# Mutating a minibinder against a YggS family enzyme

Our target was a YggS family pyridoxal phosphate-dependent enzyme from Candidatus Roizmanbacteria: MIILAATKGRTPEQINKVIKDGIKVIGESRVQELLTKLPDLPKQIRIDFIGHLQTNKVKKIIKICHLIHSVDSLKLAEIINEEARKIDKIQKILLELNIADEQTKFGFKENKLIKVFPRLLQMKNLEISGLMTMAPYFEDKEMVRPIYRQLRQLRDLLEKQFNISLPHLSMGMSNDYQIAIEEGATIIRLGRIIFD

We started from this 78-residue minibinder: MSEEEFEKIVARLERAIRDFRSGKVDPSKVRLILLQAEILAEAFLAKIEPDSEEAREIRRLLEEAKAEAERLLRKLAQ

Predicted complex (target, then binder):
């Protein structure tokens, strides 16, 4: 189980305090905010990128981020692969799914991901380590359970179909992480519960 | 394998209880230590039978850790 502190809108002072108190992985959501904070963060902290990543900003973070959770298109994957190649890096990624099928949300649709997955596997400077999803807010948090279960089931399908390992499921936030754990999350992304 | 993971979770909870009882822990660190222990315990509990001896022991230790954390936080707030 990886506990990721979601640091969007948090100061370096707040971040350093929780790192001192045992947090080992932080997740940044905005490229410029990450770049502004970076000089004041511990040099050895694992930084993941968990927000929407515009293709033109990949170059700015490729030397910084351990894992990019938010790879939601073939085009973005191709650009990450090329930028990683330029610096002789194998970049770890998760593929972000739009399970709830919200038209205004980021993420691959399941059928699209299955269709393009062979092309993703051919990218030599990527390591596809699993899947990620963002659940919508529900008043009844049990409503997220089918979404998290579907992400796990898709991960299992891809492993079987392509004979590969996809060890990570990045799902669960402050309001629903217990449900995400029950459904097999390996990375939970906590903001308010860590900082507030 | 499962037995080794069980012993690691138990050791982590017992250490948290000892640290909270010592009273030499900053309030923000108390909450974060407890949160991390809770999450790891819940992840382990999700893999095992709910009525198992291991599950009952993890829940007992988790309740004890919560009680000690709450006592310490009340003391430090005074």
């Amino acid at each position: 189980m990886i506990i990721l502190a979601a640091t969007k809108g948090r100061t370096p002072e707040q971040i350093n305090k929780v790192i001192k108190d045992g947090i080992k992985v932080i997740g940044e959501s905005r490229v410029q905010e990450l770049l502004t904070k970076l000089p004041d963060l511990p040099k050895q902290i694992r930084i993941d990128f968990i927000g929407h990543l515009q293709t033109n900003k990949v170059k700015k973070i490729i030397k910084i981020c351990h894992l990019i959770h938010s790879v939601d298109s073939l085009k973005l994957a191709e650009i990450i692969n090329e930028e990683a190649r330029k610096i002789d890096k194998i970049q770890k990624i998760l593929l972000e799914l739009n399970i709830a099928d919200e038209q205004t949300k980021f993420g691959f649709k399941e059928n699209k991901l299955i269709k393009v997955f062979p092309r993703l596997l051919q990218m030599k400077n990527l390591e596809i380590s699993g899947l990620m999803t963002m659940a919508p807010y529900f008043e009844d948090k049990e409503m997220v359970r089918p979404i998290y279960r579907q992400l796990r089931q898709l991960r299992d399908l891809l492993e079987k179909q392509f004979n590969i390992s996809l060890p990570h499921l990045s799902m669960g936030m402050s309001n629903d992480y217990q449900i995400a754990i029950e459904e097999g999350a390996t990375i939970i992304r906590l903001g308010r519960i860590i900082f507030d | 394998m499962s037995e080794e993971e069980f012993e690691k979770i138990v050791a982590r909870l017992e250490r948290a209880i000892r640290d909270f009882r010592s009273g030499k822990v900053d309030p923000s660190k108390v909450r974060l230590i407890l949160l991390q222990a809770e999450i790891l315990a819940e992840a382990f509990l999700a893999k095992i039978e709910p009525d198992s001896e291991e599950a009952r022991e993890i829940r007992r230790l988790l309740e004890e850790a919560k009680a000690e954390a709450e006592r310490l936080l009340r003391k430090l707030a005074q």

Let's look at the site. The binder's helix 2 lay across a largely hydrophobic surface that included target residues M1, I3, V18, I23, Y177, I188 and I193. At one edge, the target's charged K17 and D21 met the binder's D26, S28 and K29. None of these binders was made or tested; all structures and outcomes were computed.

## 1. L35->T

The first variant, L35->T in helix 2, came out far behind in the prediction. Leucine had rested against the target's I193, whereas threonine gave no reliable model of the complex, leaving its contacts unknown. Plausibly, a short, polar side chain that is also less suited to a helix served this hydrophobic spot poorly. The starting design remained the current lead.

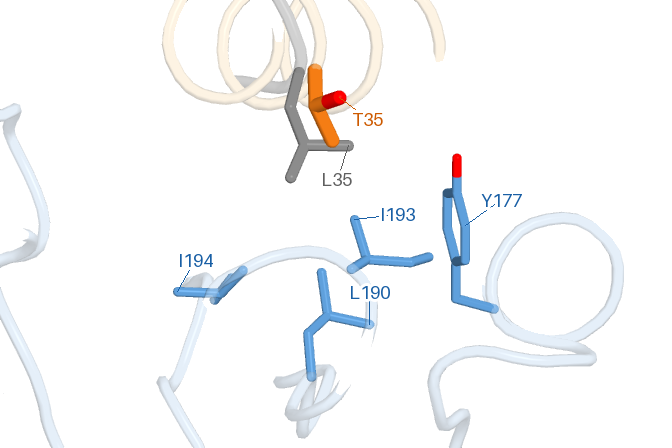
L35->T, with the old side chain in gray, the new one in orange, and target residues Y177, L190, I193 and I194 in blue. Dashes in these pictures mark polar contacts in a single prediction; the text counts only contacts that most of the models share.

## 2. E42->M

Farther along helix 2, E42->M was predicted to be helpful. Glutamate had only grazed the target's Y177, Q178 and I181. Methionine settled against Q178 and I181, and the binder's I39 gained contact with target M1 and I181. A flexible, nonpolar chain probably suited the neighboring isoleucine better than a carboxylate, which is costly to take out of water. This variant became the current lead.

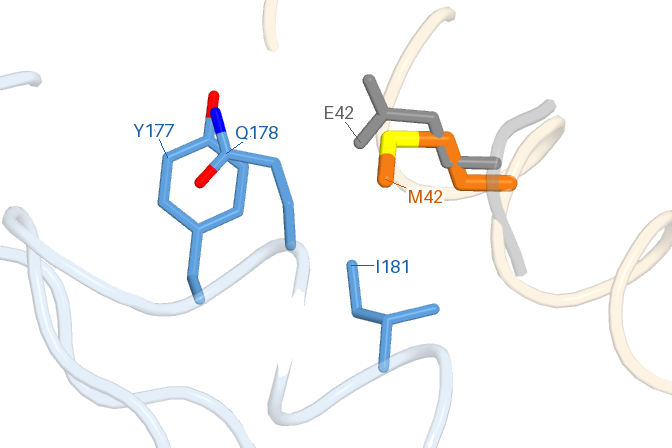
E42->M beside the target's Y177, Q178 and I181.

## 3. A46->W

One turn onward, A46->W was computed to be unfavorable. Alanine had scarcely reached the target's I181; tryptophan lay against target E182 and hydrogen-bonded to its backbone. The binder's L32 also picked up target I194, but binder S28 lost its hydrogen bond to target K17, and binder I39 lost target M1 and I181. The bulky ring may have won its own contacts by shifting the helix. A46 stayed.

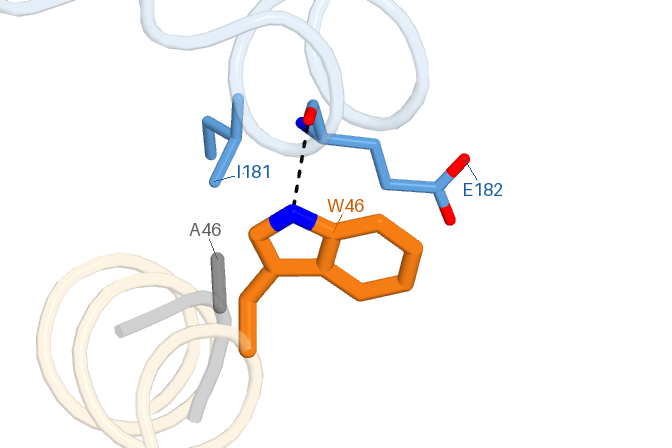
A46->W with target residues I181 and E182.

## 4. D26->E

In the loop before helix 2, D26->E was predicted to be harmless, though no improvement. In the current lead, aspartate only brushed the target's K17, and glutamate found no lasting partner. Moving the same charge farther from the backbone apparently offered little at this edge, and D26 was retained.

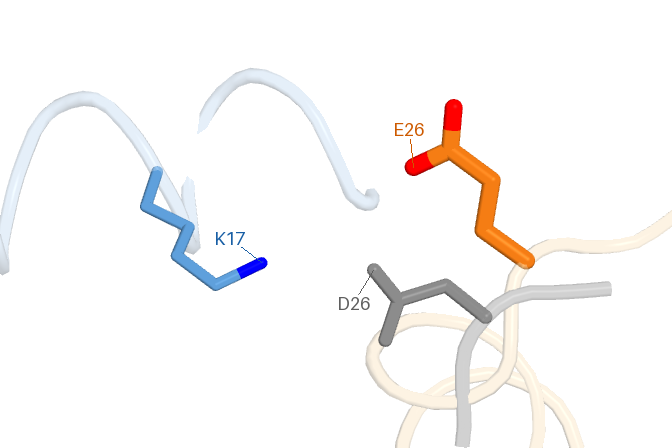
D26->E and the target's K17.

## 5. L32->K

With L32->K, early in helix 2, the design was expected to be a much weaker binder. Leucine had nestled against the target's D21 and I23. Lysine formed a salt bridge with D21 but gave up I23, and the hydrogen bond from binder S28 to target K17 disappeared. A charge pair evidently could not repay the loss of hydrophobic packing here. Leucine stayed.

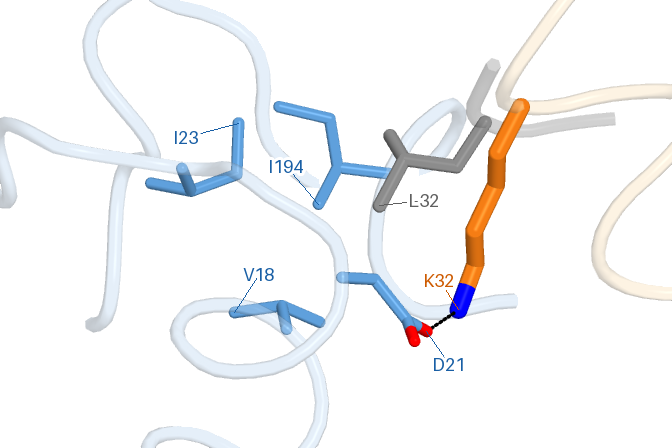
L32->K among target residues V18, D21, I23 and I194.

## 6. A46->I

A46->I came out level with the current lead in the prediction. Where alanine had hardly touched the target's I181, isoleucine met both I181 and E182. Elsewhere, binder L32 gained target I194 while binder I39 lost target M1. These changes may have canceled, or extra contact at this end of the helix may be worth little. The mutation was not carried forward.

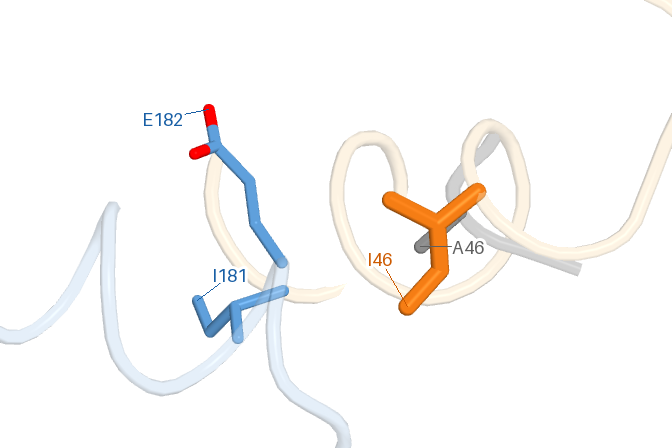
A46->I next to the target's I181 and E182.

## 7. L35->R

L35->R was predicted to destabilize the complex. Arginine still leaned on the target's I193, as leucine had, but the surrounding contacts shifted. Binder L32 traded target I23 for I194, binder Q36 and L40 gained target G22 and I3 respectively, and binder I39 lost target M1 and I181. Arginine's hydrocarbon stem can partly imitate leucine, but its charge probably sat badly in these nonpolar surroundings. L35 was kept.

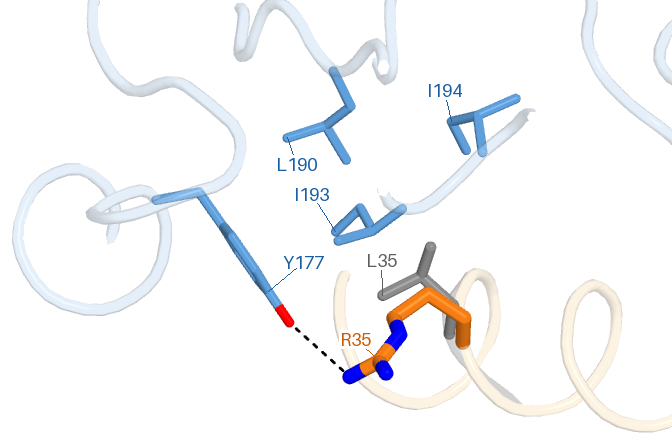
L35->R with the target's Y177, L190, I193 and I194.

## 8. Q36->S

In the middle of helix 2, Q36->S came out behind in the prediction. Glutamine had lain against I3, on a strand of the target, and serine only just reached it. The likely problem was length, since serine has little carbon with which to cover an isoleucine. The current lead was unchanged.

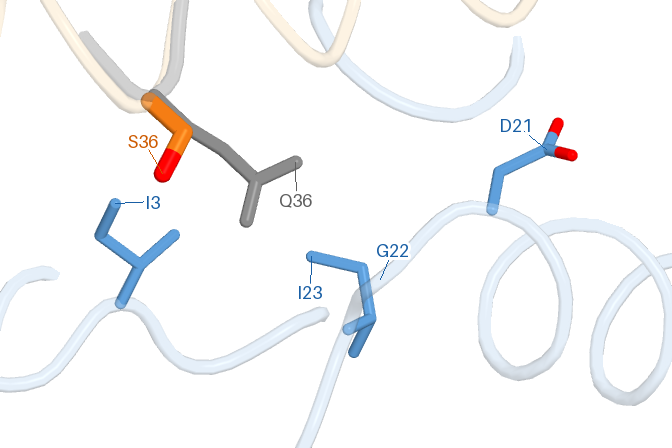
Q36->S near target residues I3, D21, G22 and I23.

## 9. L40->Y

A turn along the same helix, L40->Y was predicted to stabilize the complex. Leucine had contacted the target's M1, while tyrosine spanned both M1 and I3. The binder's L32 also gained target I194. The broad aromatic ring presumably covered more of this hydrophobic patch than leucine could. Y40 joined M42 in the current lead.

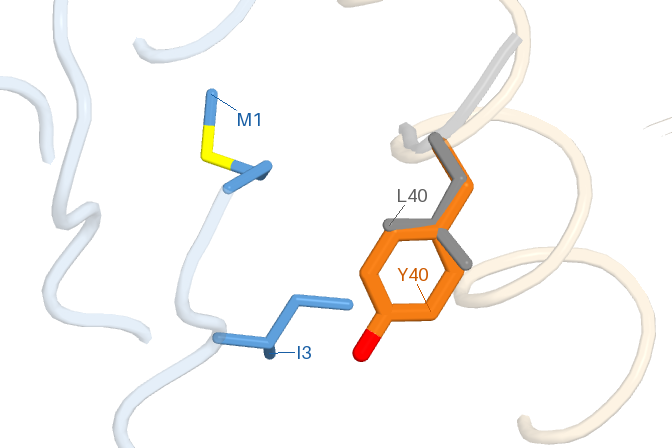
L40->Y beside the target's M1 and I3.

## 10. Q36->R

The mutation Q36->R was computed to be neutral. In the current lead, glutamine touched the target's I3 and G22 and hydrogen-bonded to the backbone of D21. Arginine kept I3 and G22 without that bond, and binder L32 lost target V18 and I194. This suggested that reaching I3 mattered more than the hydrogen bond did. Q36 stayed.

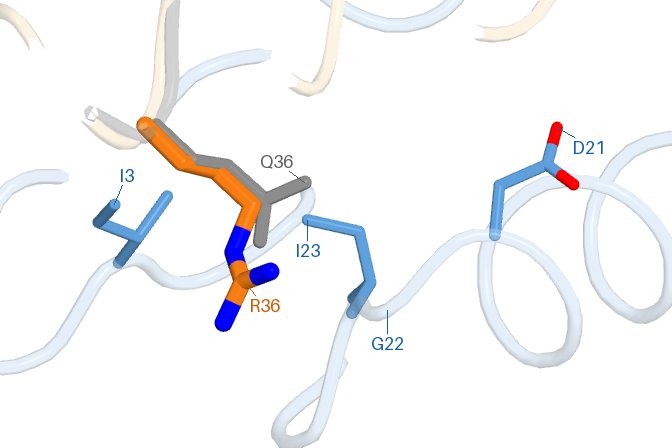
Q36->R with target residues I3, D21, G22 and I23.

## 11. I39->V

At the heart of helix 2, I39->V was predicted to be harmless but no help. Although a carbon smaller, valine reached the same target residues: M1, I3, Y177, I181 and I188. Binder L35 gained target L190, and binder E38 hydrogen-bonded to target Y177. Against that, binder L32 lost target V18 and I194, and binder Q36 lost its bond to the target's D21 backbone. The exchange seemed roughly even, and I39 remained.

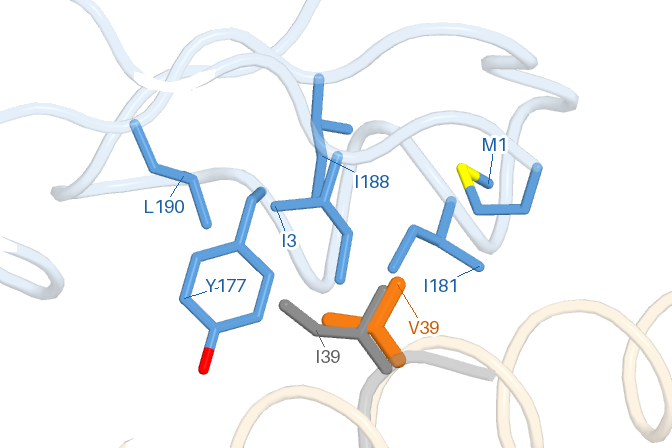
I39->V amid the target's M1, I3, Y177, I181, I188 and L190.

## 12. E7->R

Over on helix 1, E7->R came out neither ahead nor behind in the prediction. Neither glutamate nor arginine had a persistent contact with the target, which probably explains why even a reversal of charge mattered so little. The mutation was left out.

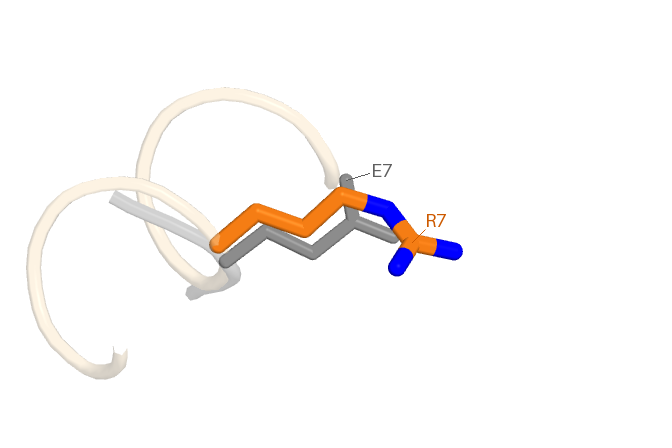
E7->R, with no target residue near enough to be drawn.

## 13. Y40->M

The Y40->M variant was expected to be a weaker binder than the current lead. Tyrosine had covered the target's M1 and I3, but methionine held on to neither. Binder S28 gained a hydrogen bond to target D21, while binder Q36 lost its bond to that residue's backbone and binder L32 lost target V18. Being nonpolar was apparently not enough here, and the ring's flat, rigid shape may have mattered. Tyrosine stayed.

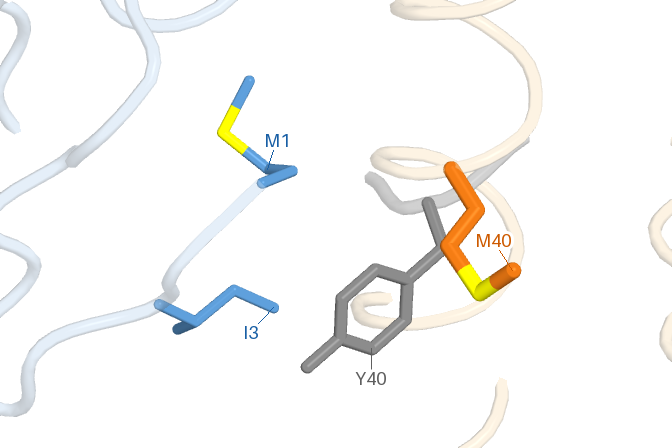
Y40->M alongside target residues M1 and I3.

## 14. D26->E

The loop mutation D26->E returned, now with Y40 in place, and was again computed to be neutral. This time glutamate formed a salt bridge with the target's K17, which aspartate had only skimmed. Exposed charge pairs often add little because water competes for both partners, and that may have been true here. The current lead kept D26.

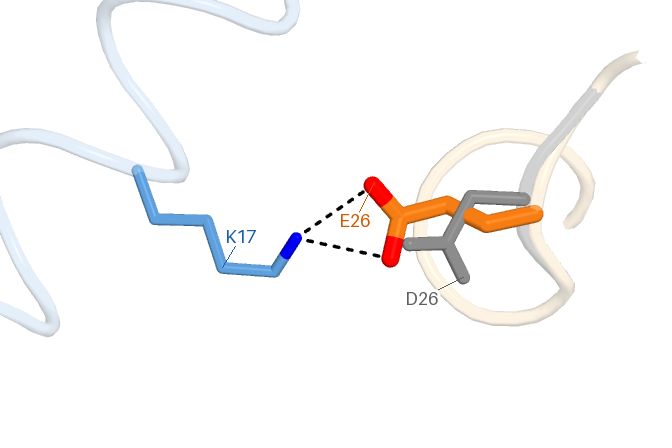
D26->E shown with target residue K17.

## 15. Q36->K

With Q36->K, predicted binding was about the same as for the current lead. Lysine preserved glutamine's contact with the target's I3 and hydrogen-bonded to the target backbone at G22 instead of D21. Binder L32 lost target V18 and I194. As with arginine, a long stem seemed to do the necessary work, while the charged tip brought no net gain. Lysine was not adopted.

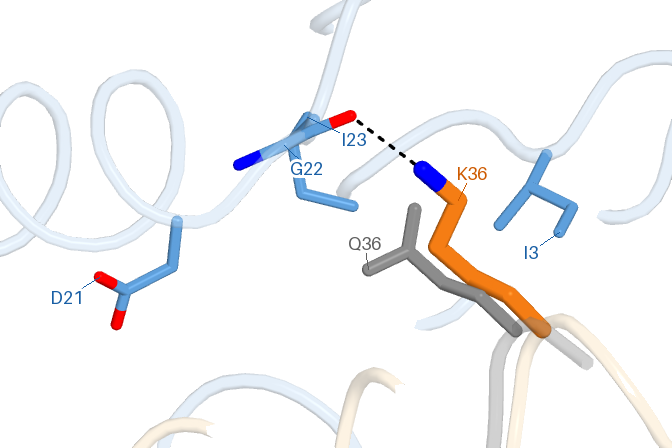
Q36->K beside the target's I3, D21, G22 and I23.

## 16. Y40->K

Y40->K was predicted to be very harmful. In place of a ring lying across the target's M1 and I3, lysine made only glancing contact with M1. Binder Q36 also lost its hydrogen bond to the target's D21 backbone. Uncovering a hydrophobic patch and putting a charge beside it could explain why lysine cost more than methionine had. Y40 was retained.

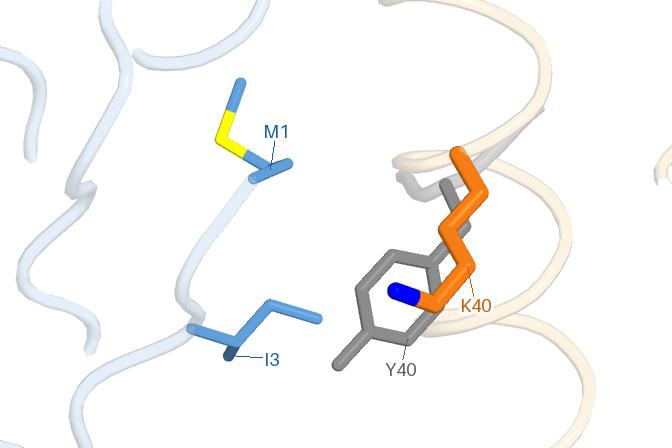
Y40->K with the target's M1 and I3.

## 17. Q36->M

The Q36->M variant came out ahead in the prediction. Methionine gave up glutamine's hydrogen bond to the target's D21 backbone, kept target I3 and G22, and added I23. The gain came even though binder D26 now sat near the like-charged target D21. A nonpolar chain of similar length probably suited the space between these isoleucines better than an amide did. M36 entered the current lead.

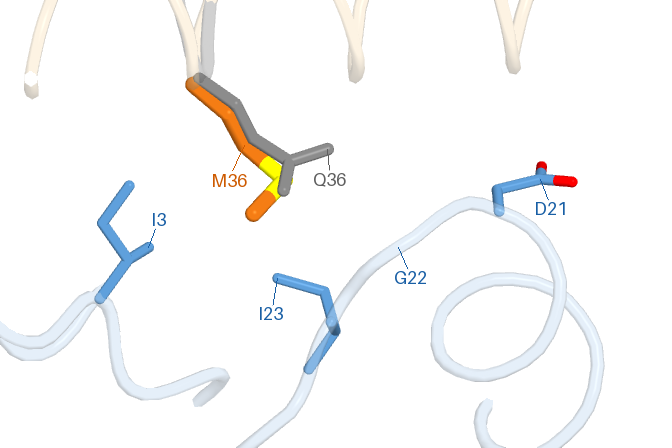
Q36->M among target residues I3, D21, G22 and I23.

## 18. E63->R

On helix 3, E63->R was computed to be neither favorable nor unfavorable. This position had no consistent contact with the target before or after the mutation, so its charge was presumably of little consequence to the interface. E63 stayed.

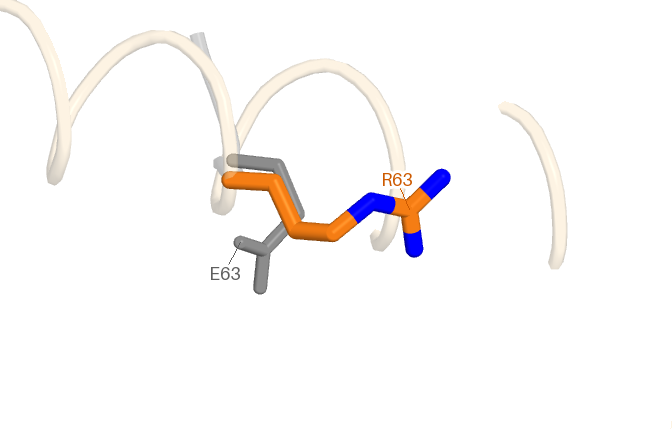
E63->R, with no target residue close enough to appear.

## The final design and what this target wants

The best design was variant 17, carrying Q36->M + L40->Y + E42->M. It came out far ahead of the start in the prediction, and its interface was modelled with confidence.

Here is its sequence: MSEEEFEKIVARLERAIRDFRSGKVDPSKVRLILLMAEIYAMAFLAKIEPDSEEAREIRRLLEEAKAEAERLLRKLAQ

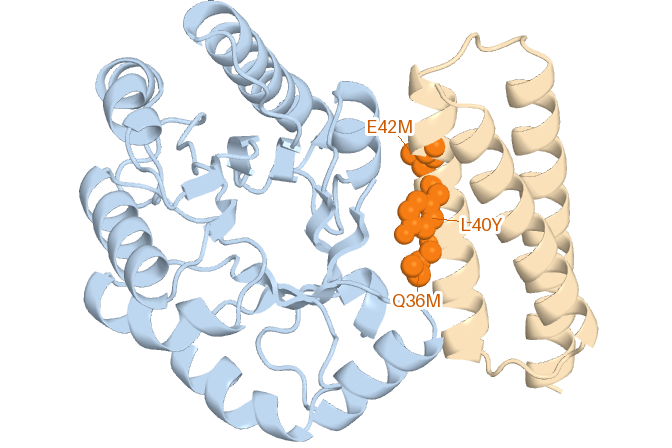
The whole final complex, with the target in pale blue, the binder in pale orange, and the changed side chains M36, Y40 and M42 as orange spheres.

So what should we take away? The predictions favored a continuous hydrophobic face on the binder's helix 2. At one end, they preferred leucine at 32, against target V18, D21, I23 and I194, and leucine at 35, against target I193. Position 36 needed enough length to reach target I3, and did best with methionine. At the center, position 39 accepted either isoleucine or valine. Beyond it, they favored an aromatic tyrosine at 40, over target M1 and I3, and methionine rather than glutamate at 42, beside target Q178 and I181.

The predictions argued against positive charge at binder positions 32, 35 and 40, short polar side chains at 35 and 36, and the bulk of tryptophan at 46. They were indifferent to the charge reversals on helices 1 and 3, and new salt bridges to the target's K17 or D21 brought no net benefit. Every computed gain came with a side chain that covered more of the target's nonpolar surface.